How can a binder grip a surface that mixes charges, amides and small hydrophobic patches? Polar groups that give up water need new partners, while hydrophobic ones need a close fit. Immunity protein 50 from Eubacteriales poses this problem across helices, strands and loops, and the binder here is a nanobody.

Target sequence: MFEGIDNAVVIKNIFGDKNVFEKAELINVNWQMIDSRIELSILVHDEPTKVPKKWGVFESVYVRLEFYGLNYLRIDVKEDKPRIEKFTMQSNSDKYCCKISMSDEQEIQCTFEVARIQNIKPFVDKQ

Starting nanobody: QVQLVESGGGLVQAGGSLRLSCAASGRTDTIVSMGWFRQAQGKEREFVATIFLSGGTTYYTNSVKGRFTISRDDATNTVYLQMNSLKPEDTAIYYCAAAEYLGIDDYNEPENYDYWGQGTQVTVSS

Folding the sequences together gives this model.
């Protein structure tokens, strides 16, 4: 399900085998062009099955997913916080492809060498 | 329920080498990272090195880069710390640690590690 994503066991430890990115919110996209890297900040709203004791009270889980060694990137997003409708990863020979379909026909598509769960933490939106 | 057992500490002259081992047992399938912290007398426990088991990415504190190497035996749930060019400043109790919920960015905080060994003493004489 998350094959091809380094450190994805941390997601499984917290959520089990759920596809947690579907119905999650994409809240930041950061393209680091000199590093051939893109960062996606995602709020997961699925209910966790197990969490670290130190997390306390929280509303959702912040996940930063990073892609390295980009060969291709397409971003078609609007200025809203799009909700992820489908998250797919495919592998062909030496390359991975990710396609993220979001509300209102928004999408992100990339090919890359490595994907990684770089950060995971509790999130509370106090606005 | 993970147990960590360190070995390989001892007394060594400056410039020498030691290899520390940490064997993990129990329910180890949830471990995402294993690493080493150290505590010198009168000081707080400090990060030394860690390895993320998926992908094998490693991180080191600056004072040990180029001298220490962390590695893992895929078959035995054992992590090693090869310590070369040892200095008196490396004298400390070395603790193995393992984490179940660690993101890559949070590797150097002891509060983010869930399991700890009993420690092994490393003493480097002048």
């Amino acid at each position: 399900m998350f094959e091809g994503i380094d450190n994805a066991v941390v997601i499984k430890n917290i959520f089990g085998d759920k596809n947690v990115f579907e119905k999650a919110e994409l809240i930041n996209v950061n393209w680091q062009m000199i590093d051939s890297r893109i960062e996606l900040s995602i709020l997961v709203h699925d209910e966790p099955t197990k969490v670290p004791k130190k997390w306390g009270v929280f509303e959702s889980v912040y996940v930063r997913l990073e892609f390295y060694g980009l060969n291709y990137l397409r971003i078609d997003v609007k200025e809203d916080k799009p909700r992820i409708e489908k998250f797919t990863m495919q592998s062909n020979s030496d390359k991975y492809c990710c396609k993220i379909s979001m509300s209102d026909e928004q999408e992100i598509q990339c090919t890359f060498e490595v994907a990684r769960i770089q950060n995971i933490k509790p999130f509370v939106d106090k606005q | 329920q993970v147990q960590l057992v360190e070995s390989g500490g001892g007394l060594v002259q400056a410039g020498g080498s030691l290899r520390l081992s940490c064997a993990a047992s129990g329910r180890t399938d949830t471990i995402v990272s294993m690493g080493w912290f150290r505590q010198a007398q009168g000081k707080e426990r400090e990060f030394v090195a860690t390895i993320f088991l998926s992908g094998g990415t490693t991180y080191y504190t600056n004072s040990v880069k180029g001298r220490f190497t962390i590695s893992r035996d895929d078959a035995t749930n054992t992590v090693y710390l090869q310590m070369n060019s040892l200095k008196p400043e490396d004298t400390a109790i070395y603790y193995c640690a393992a984490a179940e919920y660690l993101g890559i960015d949070d590797y150097n905080e002891p509060e983010n590690y869930d399991y700890w060994g009993q420690g092994t003493q490393v003493t480097v004489s002048s």

Every structure and every effect on binding below comes from calculation, not experiment. Residues are numbered sequentially along each chain, not by an antibody scheme. Each round edits the incumbent, the best nanobody so far, mainly in its binding loops, CDR1 to CDR3.

## Round 1

Problem: Should I expect G55->T with I104->V to leave binding intact, or change it?

Solution: Change it, for the worse, the prediction says. In CDR2, T55 rests against the target's D6, which glycine only grazes. In CDR3, the shorter V104 keeps its contacts with the target's R116 and Q118 but no longer reaches N7. The binder's V32 also loses the target's V10. Lost packing may explain the decline, though neither edit can be blamed alone. The starting design remains the incumbent.

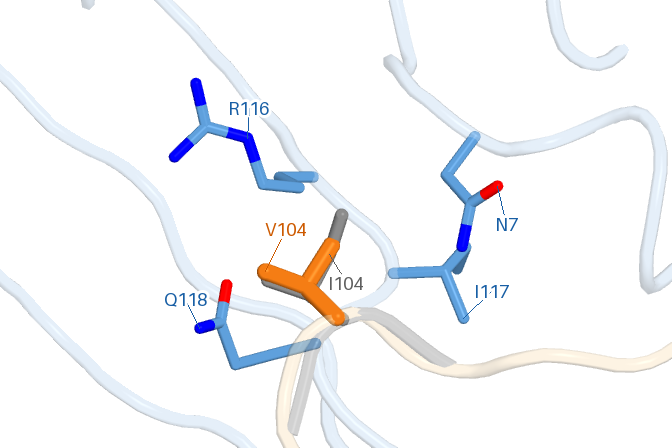
I104->V beside the target's N7, R116, I117 and Q118, with the old side chain gray, the new one orange and target residues blue. These views use one predicted model apiece and draw its polar contacts as dashes; the text goes by what most predictions agree on, which may be fewer bonds.

## Round 2

Problem: If we swap in D105->Q, does the binder hold on any differently?

Solution: Yes, its predicted hold weakens. D105 in CDR3 forms a salt bridge with the target's R64 and lies against Q118, hydrogen-bonding to it both backbone to backbone and through a side chain. Glutamine is longer and uncharged, so it cannot form that salt bridge, and the variant has no reliable modelled placement. D105 stays.

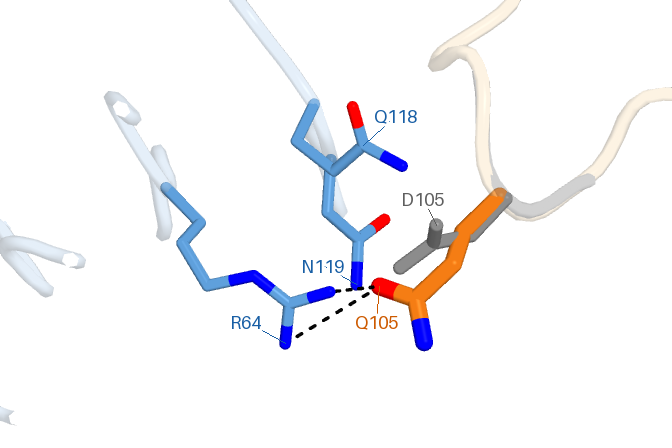
D105->Q with the target's R64, Q118 and N119.

## Round 3

Problem: What is the predicted binding consequence of Y101->R?

Solution: Greatly reduced binding. The ring of Y101 in CDR3 nestles among the target's N13, I14, V51 and P52. A flexible, charged arginine probably suits this largely hydrophobic patch poorly, and the model finds no convincing way to dock it. Y101 stays.

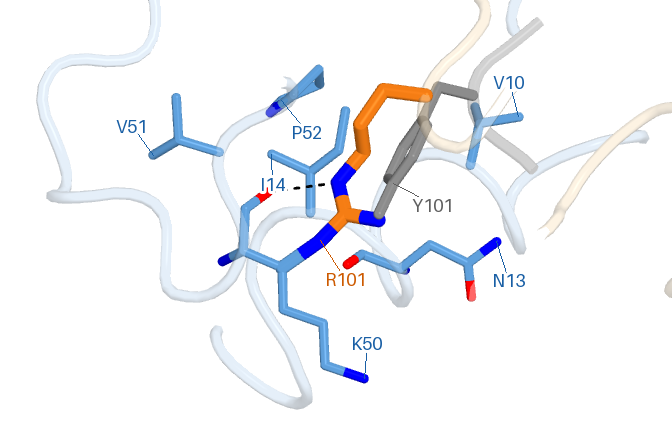
Y101->R with the target's V10, N13, I14, K50, V51 and P52.

## Round 4

Problem: Should I expect D106->I to preserve binding, or alter it?

Solution: Alter it, much for the worse, in the model. D106 in CDR3 only brushes the target's N119 and I120, yet with isoleucine the complex becomes uncertain. Such faint contacts do not explain the loss; perhaps aspartate helps shape the loop. The edit is dropped.

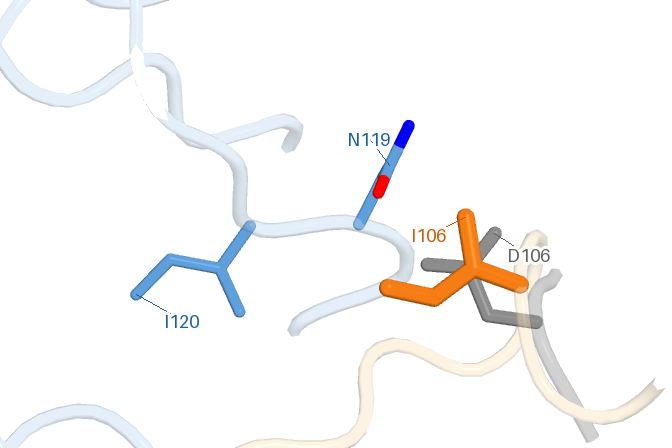
D106->I with the target's N119 and I120.

## Round 5

Problem: With D105->Y swapped in, does the binder hold the target any differently?

Solution: Yes, it is predicted to lose much of its hold. A bulky, neutral ring replaces the small carboxylate that pairs with the target's R64, and no dependable bound arrangement emerges. As with glutamine, the missing charge is a likely cause, and size may add to it. D105 stays.

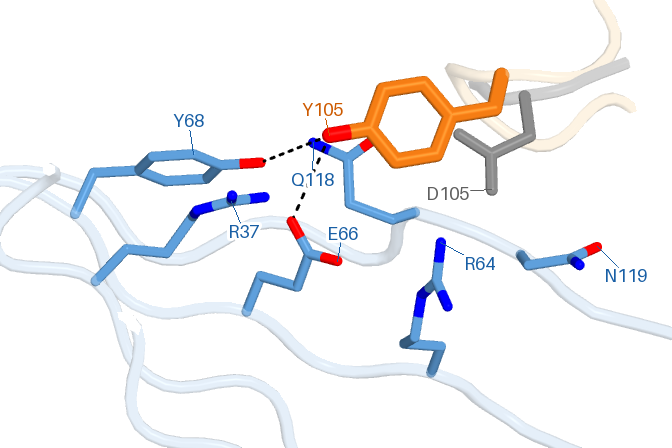
D105->Y with the target's R37, R64, E66, Y68, Q118 and N119.

## Round 6

Problem: How would you summarise the computed effect of L102->S on binding?

Solution: Enhanced binding. This CDR3 position hydrogen-bonds to the target's N7 through its backbone both before and after, so its contacts do not explain the gain. Leucine has no evident hydrophobic partner on the target, and a small polar residue may simply sit more comfortably. S102 joins the incumbent.

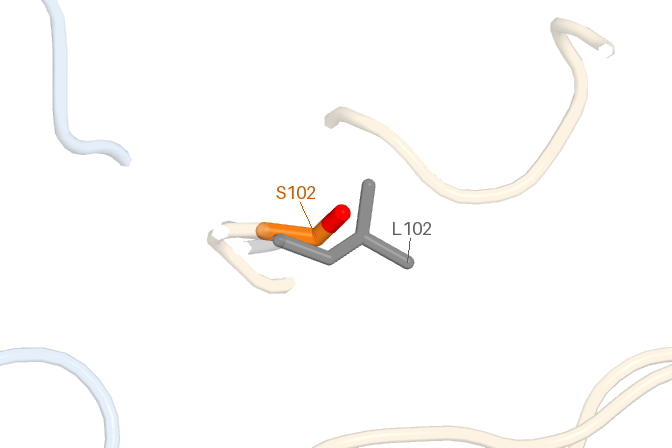
L102->S, with no target residue near enough to draw.

## Round 7

Problem: Should I expect E100->V with I104->Y to leave binding intact, or change it?

Solution: Change it, for the better, by prediction. Both edits lie in CDR3. V100 keeps glutamate's backbone hydrogen bond to the target's N13. Y104 retains isoleucine's contacts with the target's N7 and Q118, extends to R116 and D6, and hydrogen-bonds to D6. The binder's S54 also gains a bond to that D6, and D105 settles against the target's N119. Tyrosine's broad ring and hydroxyl plausibly help, but the credit belongs to the pair. Both are carried forward.

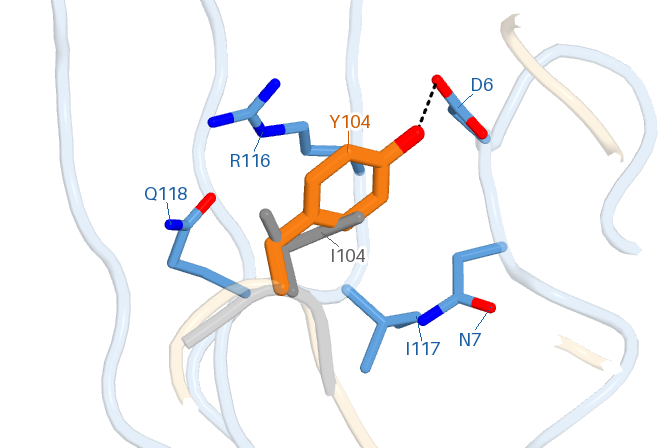
I104->Y with the target's D6, N7, R116, I117 and Q118.

## Round 8

Problem: If we swap in D105->N, does the binder hold on any differently?

Solution: Yes, its modelled hold is far weaker. Asparagine nearly matches aspartate in shape and keeps the hydrogen bonds to the target's Q118, but the R64 salt bridge and the N119 contact disappear. Together with the glutamine and tyrosine results, this points to the negative charge as the key feature. D105 stays.

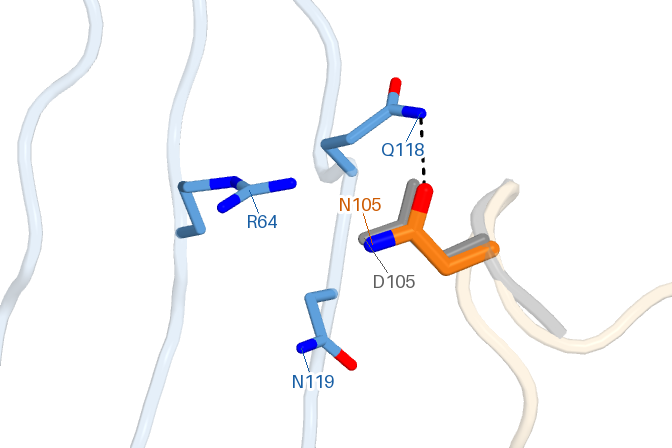
D105->N with the target's R64, Q118 and N119.

## Round 9

Problem: What is the predicted binding consequence of R27->Y with Y113->E?

Solution: Essentially unaltered binding. Y27 in CDR1 removes a positive charge near the target's K50 but forms no lasting contact. E113 in CDR3 gives up tyrosine's faint touch on the target's K54, and a backbone bond to that lysine passes from the binder's E111 to N112. Both edited positions seem peripheral, and neither edit is kept.

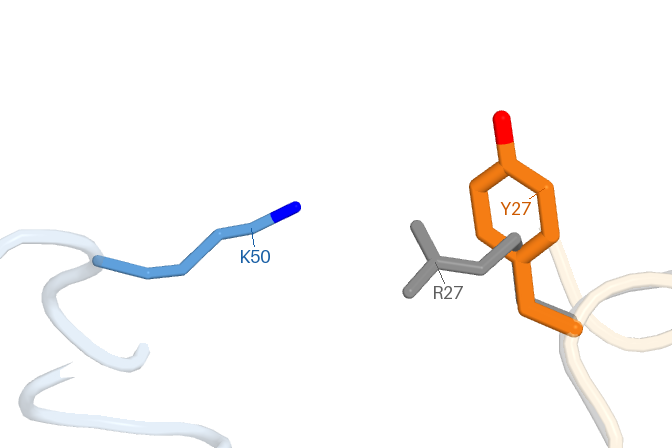
R27->Y with the target's K50.

## Round 10

Problem: Should I expect V32->L with S54->L to preserve binding, or alter it?

Solution: Alter it, for the worse, in the calculation. L32 in CDR1 reaches the target's V9 as well as V10. L54 in CDR2 leans on the target's D6 but loses serine's hydrogen bonds to D6 and the N7 backbone. In CDR3, D106 gains a bond to the target's N119, while S102 loses its bond to N7, and D105 loses its N119 contact and a bond to Q118. The added hydrophobic contact apparently cannot repay these polar losses. Both edits are dropped.

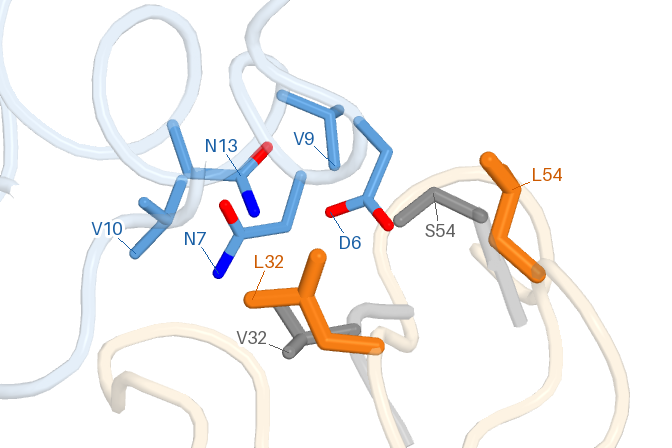
V32->L and S54->L with the target's D6, N7, V9, V10 and N13.

## Round 11

Problem: With G55->S and E111->D swapped in, does the binder hold on any differently?

Solution: Yes, it is predicted to hold on better. S55 in CDR2 skims the target's R116 as well as D6, and D111 in CDR3 keeps glutamate's backbone bond to the target's K54. The binder's S54 actually loses its bond to the target's N7 backbone. These contacts do not account for the gain or assign it to either edit. Both enter the incumbent.

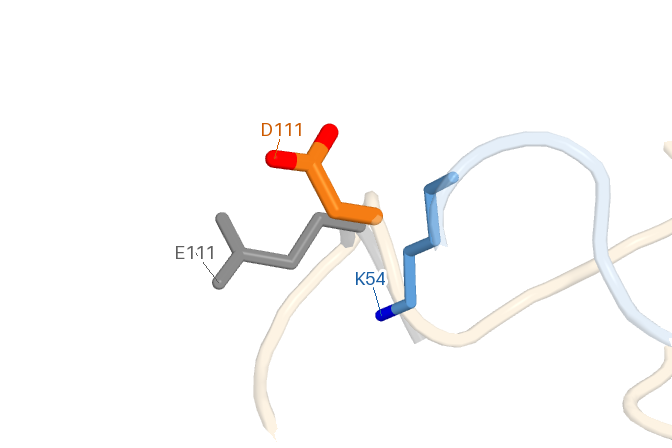
E111->D with the target's K54.

## Round 12

Problem: How would you summarise the computed effect of L53->W on binding?

Solution: Little or no change. Neither side chain at this CDR2 position engages the target steadily, so the larger ring presumably has nothing to grip. The neighbouring S54 regains its bond to the target's N7 backbone without evident benefit. L53 stays.

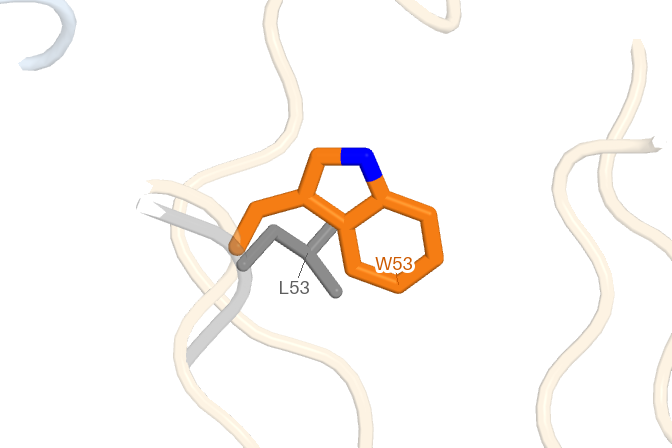
L53->W, with no target residue near enough to draw.

## Round 13

Problem: Should I expect M34->V with N108->D to leave binding intact, or change it?

Solution: Leave it intact, the model suggests. Position 34 in CDR1 and position 108 in CDR3 make no sustained target contact before or after, which may be why a smaller side chain and an added charge matter so little. The incumbent stands.

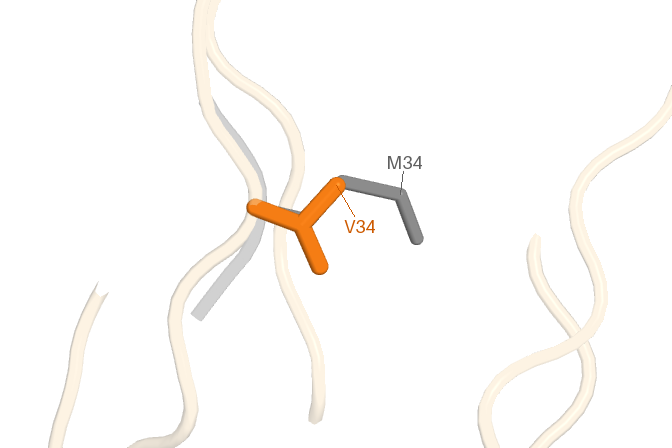
M34->V, with no target residue close enough to show.

## Round 14

Problem: If we swap in Y101->S and Y104->R, does the binder hold on any differently?

Solution: Yes, its predicted hold drops sharply. Y101 spans the target's N13, I14, K50, V51 and P52, whereas serine reaches only P52. R104 forms a salt bridge with the target's D6, but loses N7 and brings a positive charge close to R116. The binder shifts, T30 stops resting on the target's N13, and S102 loses its bond to N7. Lost ring packing and charge repulsion may both contribute. Both tyrosines stay.

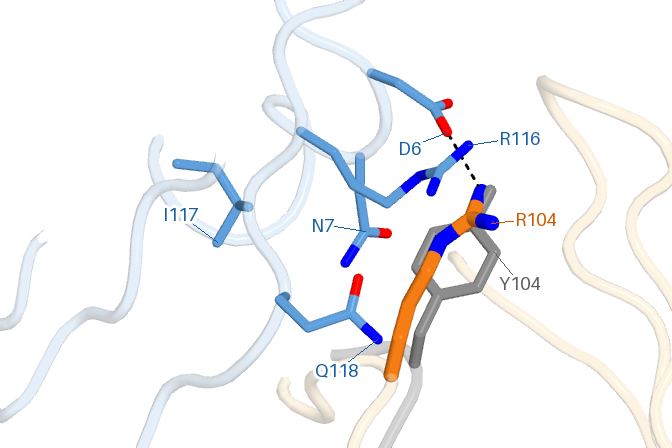
Y104->R with the target's D6, N7, R116, I117 and Q118.

## Round 15

Problem: What is the predicted binding consequence of T30->W with V100->Y?

Solution: Reduced binding. W30 in CDR1 and Y100 in CDR3 both preserve their backbone bonds to the target's N13, and W30 adds contact with K50. The contacts leave the decline unexplained, though two large rings near the same residue might cause strain. Neither edit is kept.

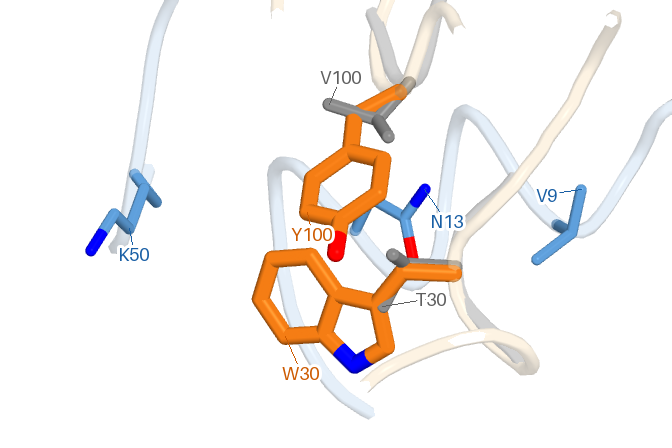
T30->W and V100->Y with the target's V9, N13 and K50.

## Round 16

Problem: Should I expect N108->D alone to preserve binding, or alter it?

Solution: Preserve it, by prediction. As in round 13, neither amide nor carboxylate finds a steady partner on the target, so the charge seems to have little to act on. N108 stays.

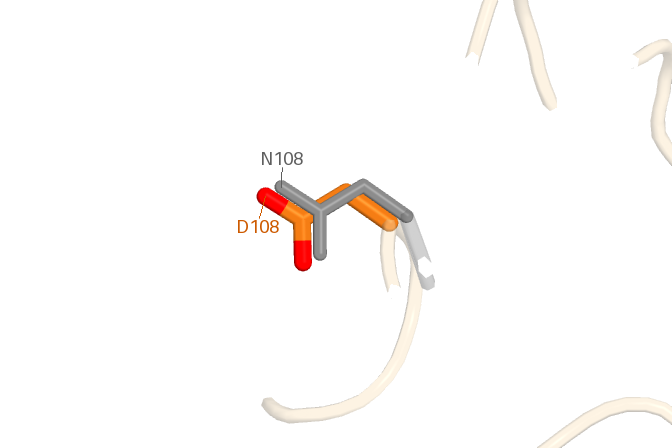
N108->D, with no target residue close enough to show.

## Round 17

Problem: With S54->E and G103->E swapped in, does the binder hold on any differently?

Solution: Yes, it holds far less well in the model. E54 replaces a hydrogen bond to the target's D6 with a nearby like charge. In CDR3, glycine lies lightly along the target's N7 and I117 to I120; E103 presses on N119 and I120 and bonds to N119. Meanwhile the binder's D105 loses its backbone pairing with the target's Q118 and its N119 contact, and V32 slides from the target's V10 to V9. Repulsion, a displaced CDR3 or both could be responsible. The edits are dropped.

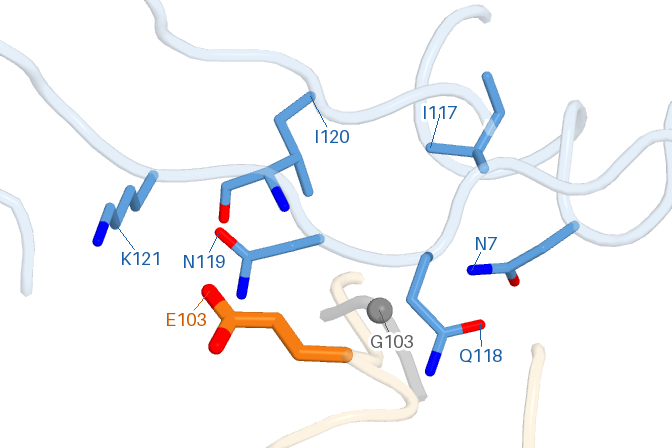
G103->E with the target's N7, I117, Q118, N119, I120 and K121.

## Round 18

Problem: How would you summarise the computed effect of M34->V alone?

Solution: Unaltered binding, or nearly so. Neither methionine nor valine keeps contact with the target, consistent with round 13. M34 stays.

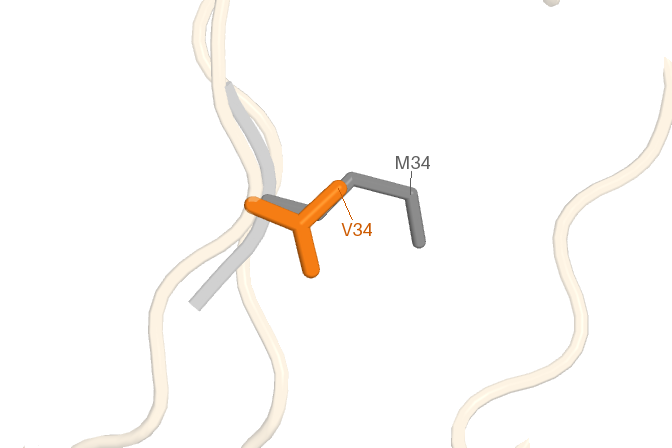
M34->V, with no target residue near enough to draw.

## What the target asks of a binder

The best design is the incumbent from round 11, carrying G55->S, E100->V, L102->S, I104->Y and E111->D. It is predicted to bind far better than the start, and its modelled interface is confident.

Final nanobody: QVQLVESGGGLVQAGGSLRLSCAASGRTDTIVSMGWFRQAQGKEREFVATIFLSSGTTYYTNSVKGRFTISRDDATNTVYLQMNSLKPEDTAIYYCAAAVYSGYDDYNEPDNYDYWGQGTQVTVSS

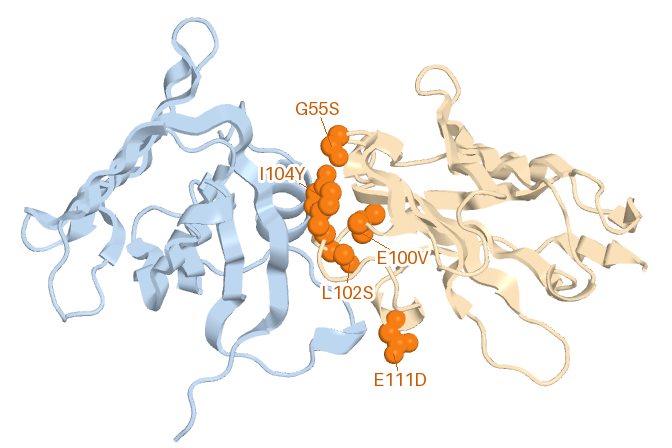
The whole final complex, with the target pale blue, the binder pale orange and side chains that differ from the start as orange spheres.

The predictions favor an interface carried by CDR3. They want aspartate at 105 facing the target's R64, tyrosine at 101 on the patch around I14, V51 and P52, and the backbones of 104 and 105 paired with the target's Q118. Serine is preferred to leucine at 102. With less certainty, because the evidence comes from paired edits, they favor tyrosine at 104 and serine at 54, both bonding to the target's D6, along with V100, S55, D111 and glycine at 103.

Binder positions 27, 34, 53, 108 and 113 appear to tolerate the edits tried, without gain. The predictions argue against neutralising D105, replacing the Y101 ring or putting isoleucine at 106. More tentatively, they discourage an acid beside the target's D6, a base beside its R116, and large rings at binder positions 30 and 100 together.